The patch of target covered by this nanobody is one face of a helix, together with the strand that follows it and a little neighbouring loop. It mixes charged and amide side chains with hydrophobic ones, and belongs to an Amphi-Trp domain-containing protein from Bacillota. Every structure and outcome here is a computed prediction, untested by experiment.

Target: MSAKKKQVLFSSEESRSIAEIGDFLIQAGQNLKNKGFFNLIQGDRKIGIRPSEATKLELRYEVKNEARYSFEIEIEWRPGSGNAADKVGIS

Starting nanobody: DVQLVESGGGLVQPGGSLRLSCAASGRTSSIKVMGWFRQAPGKAREFVVAIGTFGIAYDAVSLEGRFTISRDNAKNTVYLQINSLRPEDTAVYYCASTVSSTLGYPVDENDFDYWGQGTLVTVSS

Predicted structure:
């Protein structure tokens, strides 16, 4: 399998308390359950995260060099039939 | 425990833009969501937009994306950018905040704990 071109449409790295991270997960989850999508605002940009009906959840718990732990939650989908541009909100 | 103060209201022409500010003070670390409501004369207060942790946004669908929220965490301040103003946008705009990690669906005023005094926006006809 060859490497695919990667385009980063949104990124954020911030030190936050565990409680703040929990609030994010709750709020994102509430929007996903109620609307099927959520929006992220960074400065004046608004990015829509709009999974299709066929989504995959991947979970990965890793340690690097016996010292750095990470837990990844990955939601993966392909654009639905129709307009793929609507899957990445622009405001 | 939390005080909210709006500013930036005023008279504006149709098609114009306006930016409202809401500064929070007091126990601001308890705030989970901040947002905006508006109340036109003779109407119920209606939800406009809100922002939560890591920039999670809540939008009222009926407003066609003309209302954008942003936040300056260093100042504990949220902003409401209103573009393409119409006479029907004339209202008192209220800032609100909640310590709850969850909101109702649809979002309504009972989801919020603290309120500002409101700032009047008048769009001339």
């Amino acid at each position: 399998m060859s490497a695919k071109k990667k385009q980063v449409l949104f990124s954020s790295e911030e030190s936050r308390s565990i409680a703040e991270i929990g609030d994010f997960l709750i709020q994102a989850g509430q929007n996903l359950k109620n609307k099927g999508f959520f929006n992220l605002i960074q400065g004046d940009r608004k990015i829509g995260i709009r999974p299709s009906e066929a989504t995959k959840l991947e979970l990965r718990y890793e340690v690097k060099n016996e010292a750095r732990y990470s837990f990844e939650i990955e939601i993966e989908w392909r654009p639905g039939s129709g307009n793929a541009a609507d899957k990445v909100g622009i405001s | 425990d939390v005080q909210l103060v709006e500013s930036g209201g005023g008279l504006v022409q149709p098609g114009g833009s306006l930016r409202l500010s809401c500064a929070a003070s007091g126990r601001t670390s308890s705030i989970k969501v901040m947002g905006w409501f508006r109340q036109a004369p003779g109407k119920a207060r209606e939800f406009v937009v809100a922002i939560g942790t890591f920039g999670i946004a809540y939008d009222a669908v009926s407003l066609e994306g003309r209302f954008t929220i942003s936040r300056d965490n260093a100042k504990n301040t949220v902003y409401l950018q209103i573009n393409s103003l119409r006479p029907e946008d004339t209202a008192v705009y209220y800032c609100a905040s909640t310590v709850s990690s969850t909101l109702g669906y649809p979002v309504d005023e009972n989801d919020f704990d603290y309120w500002g005094q409101g700032t009047l926006v008048t769009v001339s006809s």

Residues are numbered sequentially along each chain, not by an antibody scheme. At the outset, the binder's CDR1 and CDR3 loops meet the helix, while CDR2 touches the helix and pairs its backbone with the strand. A script picks the mutations, and each mutant is built on, and compared with, the running best.

What does G52Q+D59S+L103Q, spanning CDR2 and CDR3, do to the starting design?

Result: Predicted affinity falls sharply, and the model cannot place the binder with confidence. Gly52 originally sits close to the target's Gln27, where glutamine may not fit, and serine cannot keep Asp59's salt bridge to the target's Lys46. Leu103 hydrogen-bonds through its backbone, so its replacement is harder to judge.

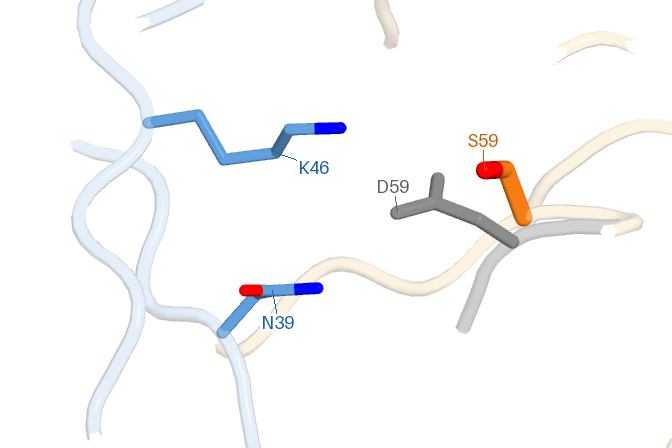
D59S overlaid on the earlier pose, with the old side chain gray, the new one orange and the target's Asn39 and Lys46 blue. These views use one predicted model apiece and draw its polar contacts as dashes; the text counts only contacts that most of the models share.

How does Y58T, in CDR2, fare?

Result: It is predicted to be neutral, so the starting design stays. Tyr58 only grazes the target's Gln27, Gln30 and Asn31, whereas threonine hydrogen-bonds to Asn31. Elsewhere, the binder's Thr53 loses its packing on the target's Asp23 and Phe24, so gains and losses may cancel.

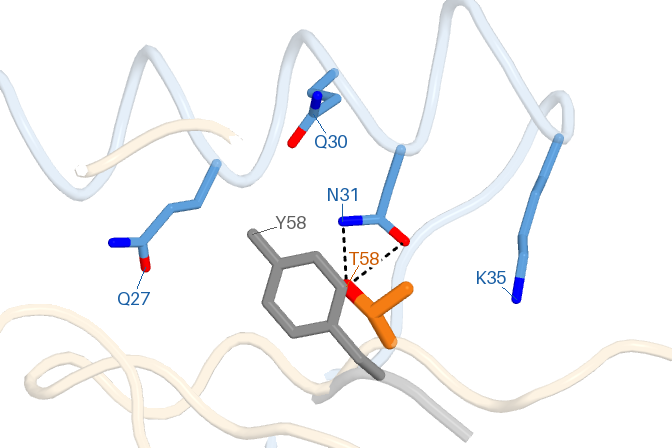
Y58T beside the target's Gln27, Gln30, Asn31 and Lys35.

What about V33I+T102S+Y105F, in CDR1 and CDR3?

Result: This mutant ranks better and becomes the running best. Ile33, a carbon larger than valine, rests against the target's Gln27, which Val33 hardly reached. Phe105 keeps tyrosine's packing on the target's Asn34 and Lys35 and adds Gln30 and Asn31, while position 102 remains peripheral. The binder's Tyr58 also settles onto Gln30 and hydrogen-bonds to it. Closer packing along the helix is a plausible cause, though no single mutation can be credited.

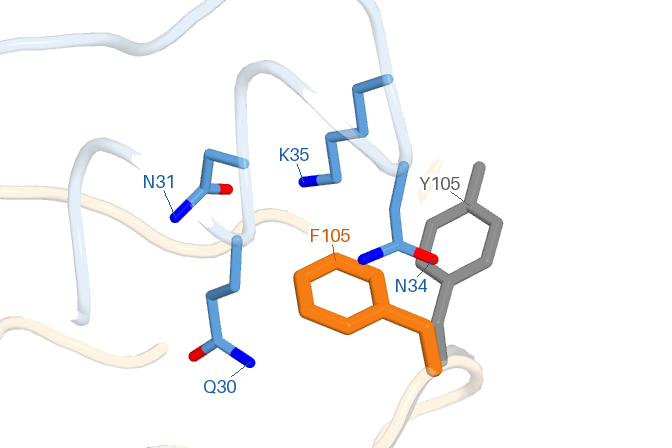
Y105F with the target's Gln30, Asn31, Asn34 and Lys35.

Where does G52S+Y58I+F105L, in CDR2 and CDR3, leave the design?

Result: It is predicted to be strongly deleterious, with no reliable binding pose. Isoleucine and leucine replace the rings that lay against the target helix from Gln30 to Lys35, and may cover it less well. Serine also adds bulk at position 52, so the blame cannot be assigned.

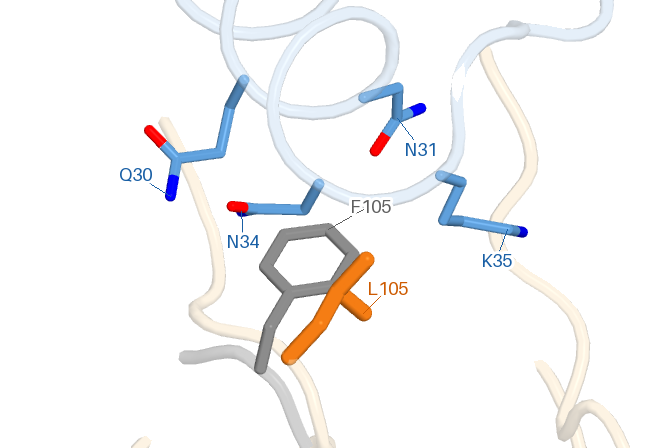
F105L with the target's Gln30, Asn31, Asn34 and Lys35.

What happens with Y58D, an acid in CDR2?

Result: The mutant ranks far worse. Asp58 forms a salt bridge with the target's Lys35 but gives up tyrosine's packing and hydrogen bond at Gln30. The binder's Thr53 also loses its hold on the helix. An exposed charge pair apparently cannot make up for those losses.

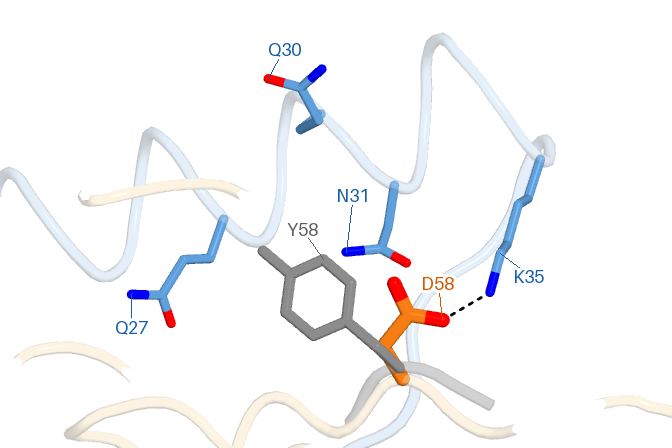
Y58D among the target's Gln27, Gln30, Asn31 and Lys35.

How does K32N+T53Y, across CDR1 and CDR2, compare?

Result: Predicted affinity rises, and both mutations are carried forward. Lys32's salt bridge to the target's Asp23 gives way to hydrogen bonds from Asn32 to Asp23 and Gln27, a natural job for an amide that both donates and accepts. Tyr53 only brushes the target's Arg16 and Gln27, losing threonine's packing and hydrogen bonds, but the binder's Phe54 now reaches the target's Glu20. The two mutations' contributions are not separated here.

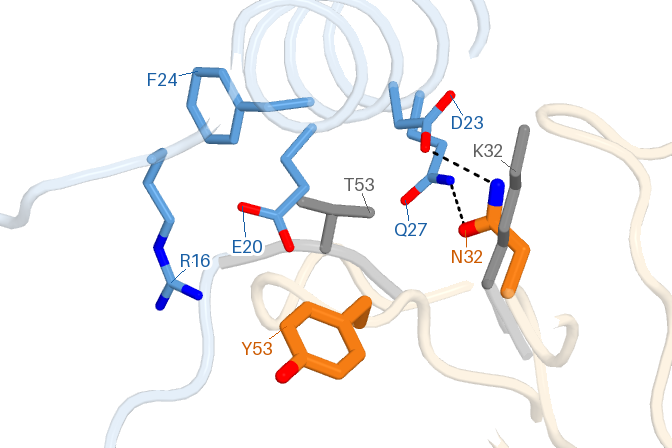
K32N+T53Y with the target's Arg16, Glu20, Asp23, Phe24 and Gln27.

What does F54M change in CDR2?

Result: It is predicted to strengthen binding and joins the running best. Methionine lies against the same target residues as phenylalanine: Arg16, Glu20 and Phe24. The difference appears next door, where the binder's Tyr53 now packs on Glu20. A flexible chain may fill this spot while leaving its neighbour more room.

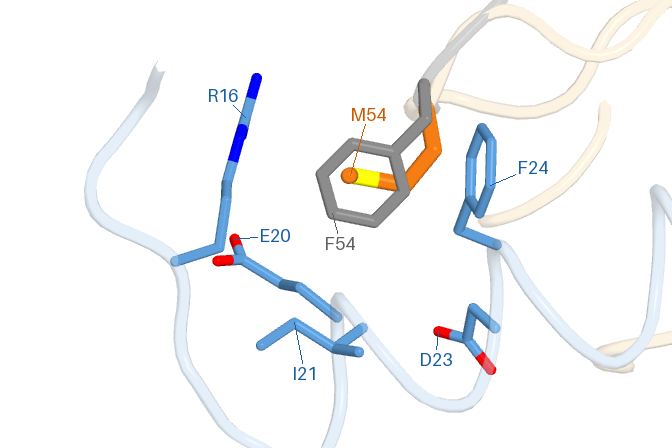
F54M near the target's Arg16, Glu20, Asp23 and Phe24.

What is the effect of Y58G, in CDR2?

Result: Predicted affinity falls steeply. By now Tyr58 covers the target's Gln27, Gln30 and Asn31 and hydrogen-bonds to Gln30, while glycine makes only glancing contact. The binder's Asp59 and Ser101 lose hydrogen bonds, and Phe105 slips off Gln30, suggesting that the ring supports the surrounding interface in this design.

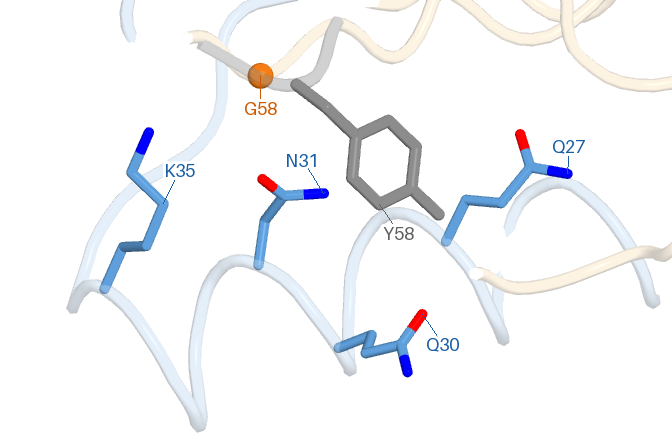
Y58G with the target's Gln27, Gln30, Asn31 and Lys35.

How do three CDR2 mutations, I51V+I56N+Y58V, play out?

Result: The mutant ranks far worse and has no dependable pose. In the running best, Ile51 leans on the target's Ile41, and Ile56 nestles among its Phe24, Gln27, Ala28 and Phe38. Polar asparagine probably suits that largely hydrophobic site poorly, though shortening Ile51 and removing the Tyr58 ring could also contribute.

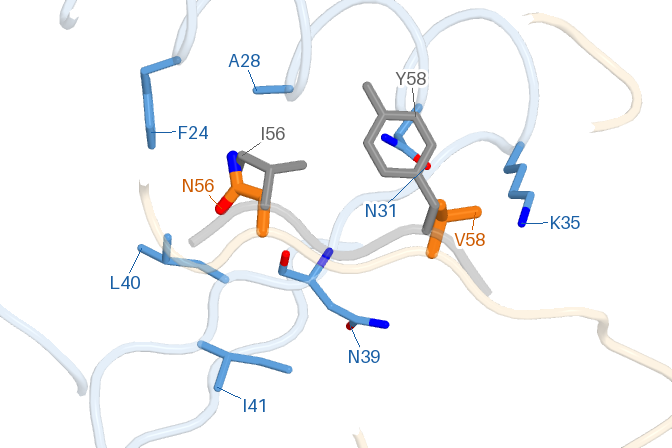
I56N+Y58V overlaid on the earlier pose, near the target's Phe24, Ala28, Asn31 and Leu40.

What comes of G52H+A57N+L103S, in CDR2 and CDR3?

Result: It is predicted to weaken binding greatly, leaving the binder's placement uncertain. Ala57 pairs its backbone with the target's Asn39 and packs on Ile41, a nonpolar partner less suited to asparagine. Histidine may crowd the space beside the target's Gln27, and serine trims position 103; their effects cannot be told apart.

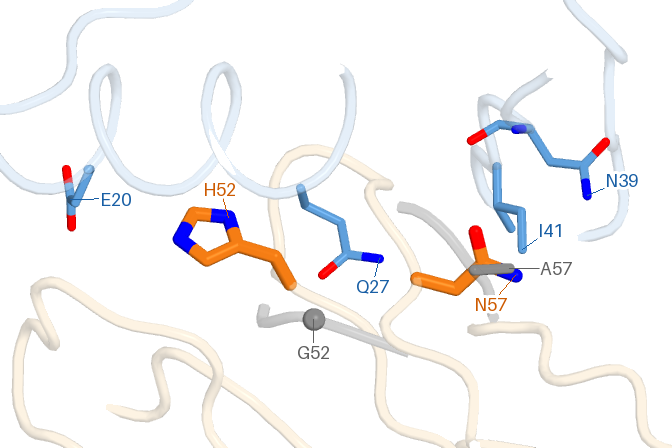
A57N+G52H with the target's Glu20, Gln27, Asn39 and Ile41.

And D59L+L103P, in the same two loops?

Result: Predicted affinity falls a long way, and no trustworthy pose emerges. Asp59 hydrogen-bonds to the target's Asn39 and, through its backbone, to Lys35; leucine offers no polar side chain. Proline restricts the backbone and lacks an amide hydrogen, which could disrupt Leu103's backbone bond to the target's Gln30.

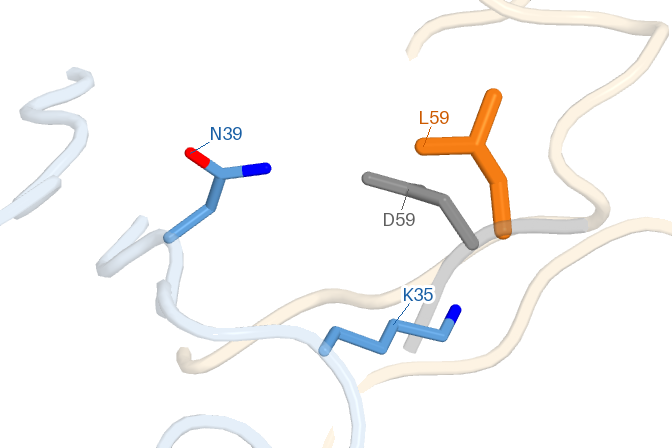
D59L overlaid on the earlier pose, beside the target's Lys35 and Asn39.

How does CDR3 respond to F105G+D108T?

Result: The mutant ranks worse. Glycine loses all of Phe105's packing on the target's Gln30, Asn31, Asn34 and Lys35. Position 108 makes no lasting target contact with either residue, so the missing ring is the likelier cause, although an effect on loop shape remains possible.

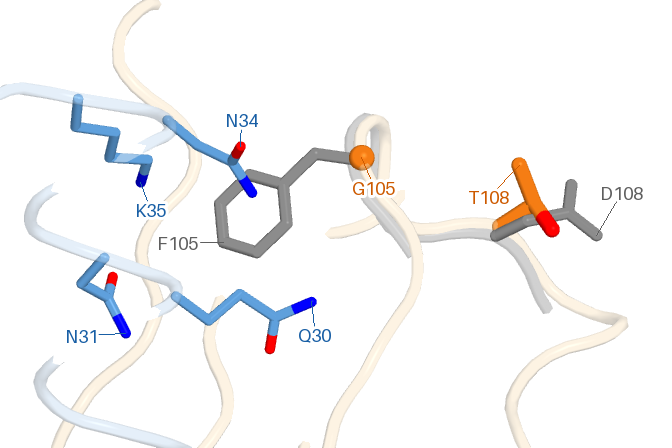
F105G+D108T with the target's Gln30, Asn31, Asn34 and Lys35.

What about S102G+L103W, at adjacent CDR3 positions?

Result: The pair is predicted to be highly deleterious, and the model finds no convincing pose. Ser102 only skims the target's Ile26 and Gln30, and Leu103 bonds to Gln30 through its backbone, so these contacts explain little. Added flexibility beside a bulky ring may reshape the loop.

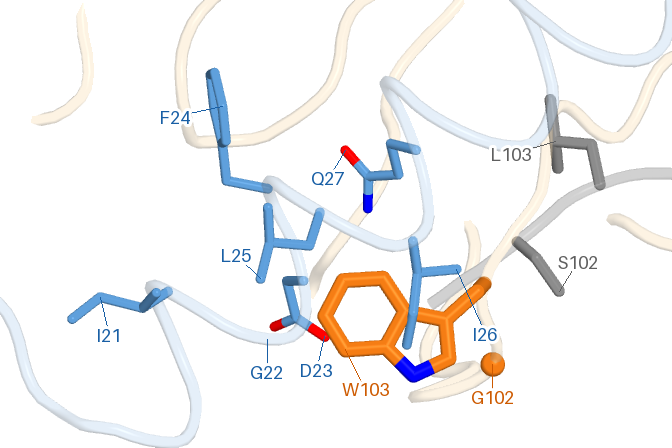
S102G+L103W overlaid on the earlier pose, by the target's Asp23, Ile26 and Gln27.

What does N32T do in CDR1?

Result: Predicted affinity falls. Asn32 hydrogen-bonds to the target's Asp23 and Gln27, whereas threonine scarcely reaches either. Since this mutation comes alone, it suggests that polarity is not enough and that the amide's reach and geometry matter.

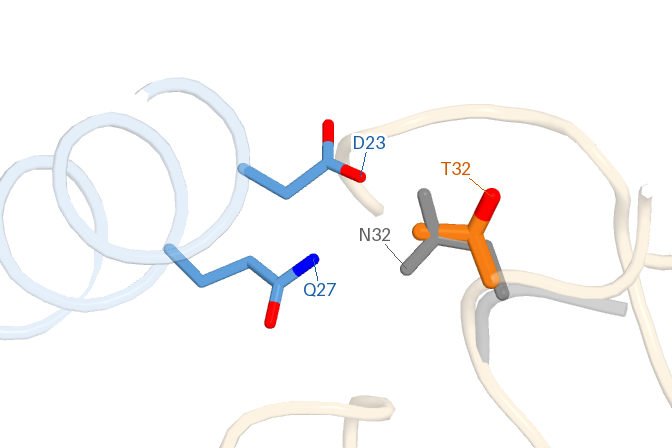
N32T facing the target's Asp23 and Gln27.

How does Y53R+S101V, in CDR2 and CDR3, turn out?

Result: It ranks far worse, without a credible pose. In the running best, Tyr53 packs on the target's Glu20 and Asp23, and both it and Ser101 hydrogen-bond to Asp23. Valine has no hydroxyl to offer, and arginine, despite its complementary charge, may not reproduce the ring's fit.

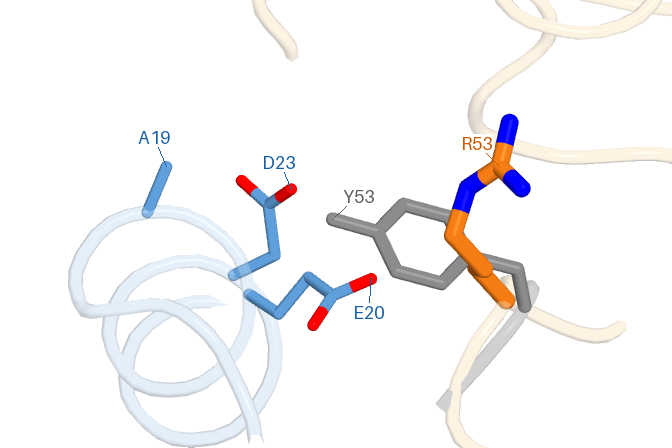
Y53R overlaid on the earlier pose, near the target's Ala19, Glu20 and Asp23.

What follows from Y53F+G55S, both in CDR2?

Result: The pair is predicted to weaken binding substantially. Phe53 still packs on the target's Glu20 but loses tyrosine's packing and hydrogen bond at Asp23. Ser55 keeps glycine's backbone bond to the target's Ile41, and the binder's Asp59 gains a salt bridge to Lys46 on the target. The missing hydroxyl is the visible suspect, but serine could also strain the loop.

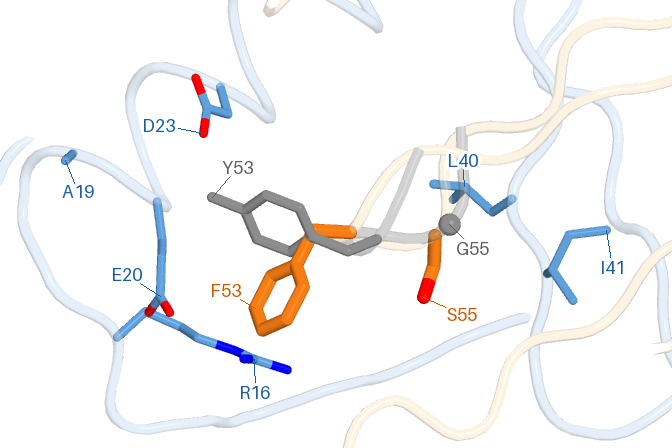
Y53F+G55S with the target's Glu20, Asp23, Leu40 and Ile41.

Where does N32K+I56N+Y58A, across CDR1 and CDR2, land?

Result: Predicted affinity falls heavily, and the pose becomes unreliable. The mutant replaces the amide linking the target's Asp23 and Gln27, puts a polar group against its Phe24 and Phe38, and removes the ring over its Gln30. Lys32 gave a stable pose in earlier designs, so the CDR2 mutations seem the likelier culprits.

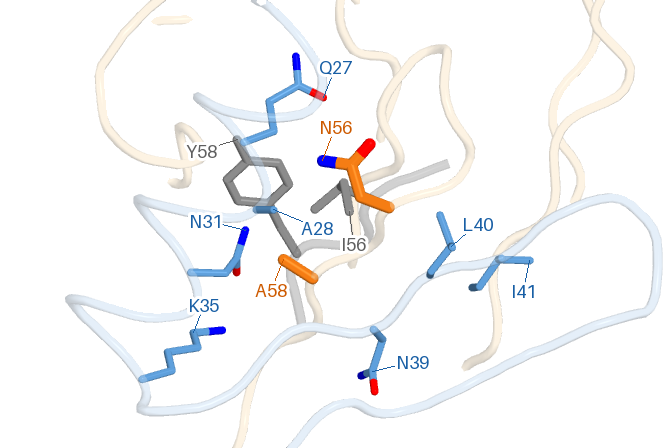
I56N+Y58A overlaid on the earlier pose, near the target's Gln27, Ala28, Asn31 and Leu40.

How does M54F+I56V, in CDR2, compare?

Result: It ranks worse. Phe54 keeps methionine's packing partners and adds a backbone hydrogen bond to the target's Gln42, but the binder's Tyr53 loses its packing on Glu20, mirroring F54M. Val56 retains the target's Phe24, Gln27 and Ala28 yet falls short of Phe38. Both mutations may contribute.

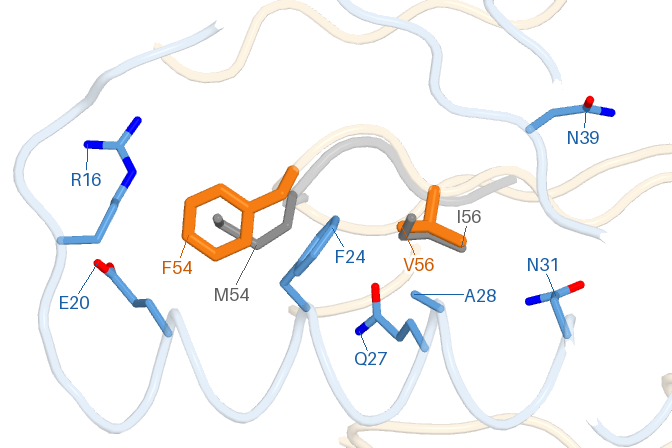
M54F+I56V with the target's Arg16, Glu20, Phe24, Gln27 and Ala28.

What does I33V+S101E do in CDR1 and CDR3?

Result: It is predicted to be severely deleterious, with no well-defined pose. Valine shortens the side chain resting on the target's Gln27. Ser101 hydrogen-bonds to the target's Asp23, packs on Ile26 and bonds to Gln27 through its backbone. Glutamate would put a larger, negative group beside Asp23, making repulsion or crowding a plausible cause.

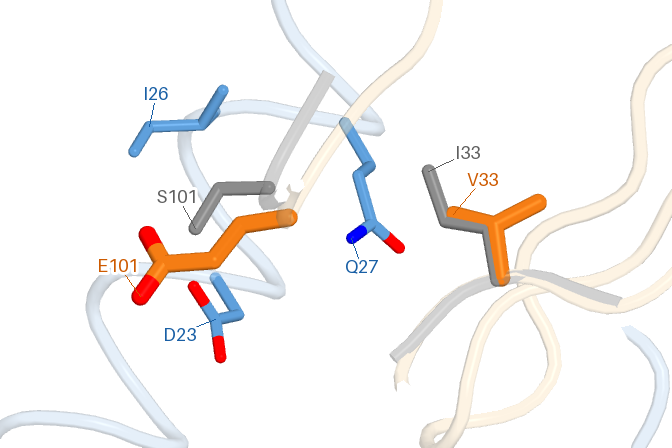
I33V+S101E overlaid on the earlier pose, with the target's Asp23, Ile26 and Gln27.

The best design overall is the one reached with F54M, carrying K32N+V33I+T53Y+F54M+T102S+Y105F. It ranks far better than the start, and its interface is predicted with confidence.

Final nanobody: DVQLVESGGGLVQPGGSLRLSCAASGRTSSINIMGWFRQAPGKAREFVVAIGYMGIAYDAVSLEGRFTISRDNAKNTVYLQINSLRPEDTAVYYCASTVSSSLGFPVDENDFDYWGQGTLVTVSS

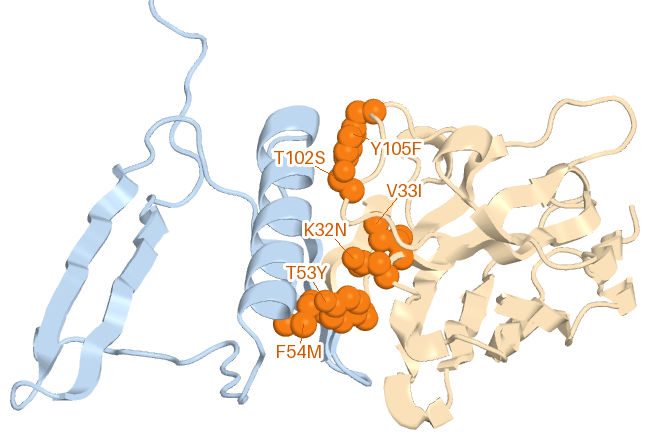
The final complex, with the target pale blue, the binder pale orange and side chains that differ from the start as orange spheres.

Around the target's Asp23 and Gln27, the predictions favor neutral hydrogen-bonding side chains on the binder: Asn32, Tyr53 and Ser101, with Ile33 packed alongside. They favor flexible Met54 against the target's Arg16, Glu20 and Phe24, and Ile56 reaching across to its Phe38. Farther along the helix, the aromatic rings of Tyr58 and Phe105 cover the stretch from Gln27 to Lys35. On the strand, the binder's Gly55 and Ala57 pair backbones with the target's Ile41 and Asn39, supported by hydrophobic Ile51 and polar Asp59.

The predictions argue against threonine at binder position 32, and against glycine or aspartate at 58, even when aspartate gains a salt bridge. Other cautions rest on combined mutations and are less certain: avoid enlarging Gly52, making position 56 polar or shorter, losing the hydroxyls at 53 and 101, removing the ring at 105, or replacing Leu103.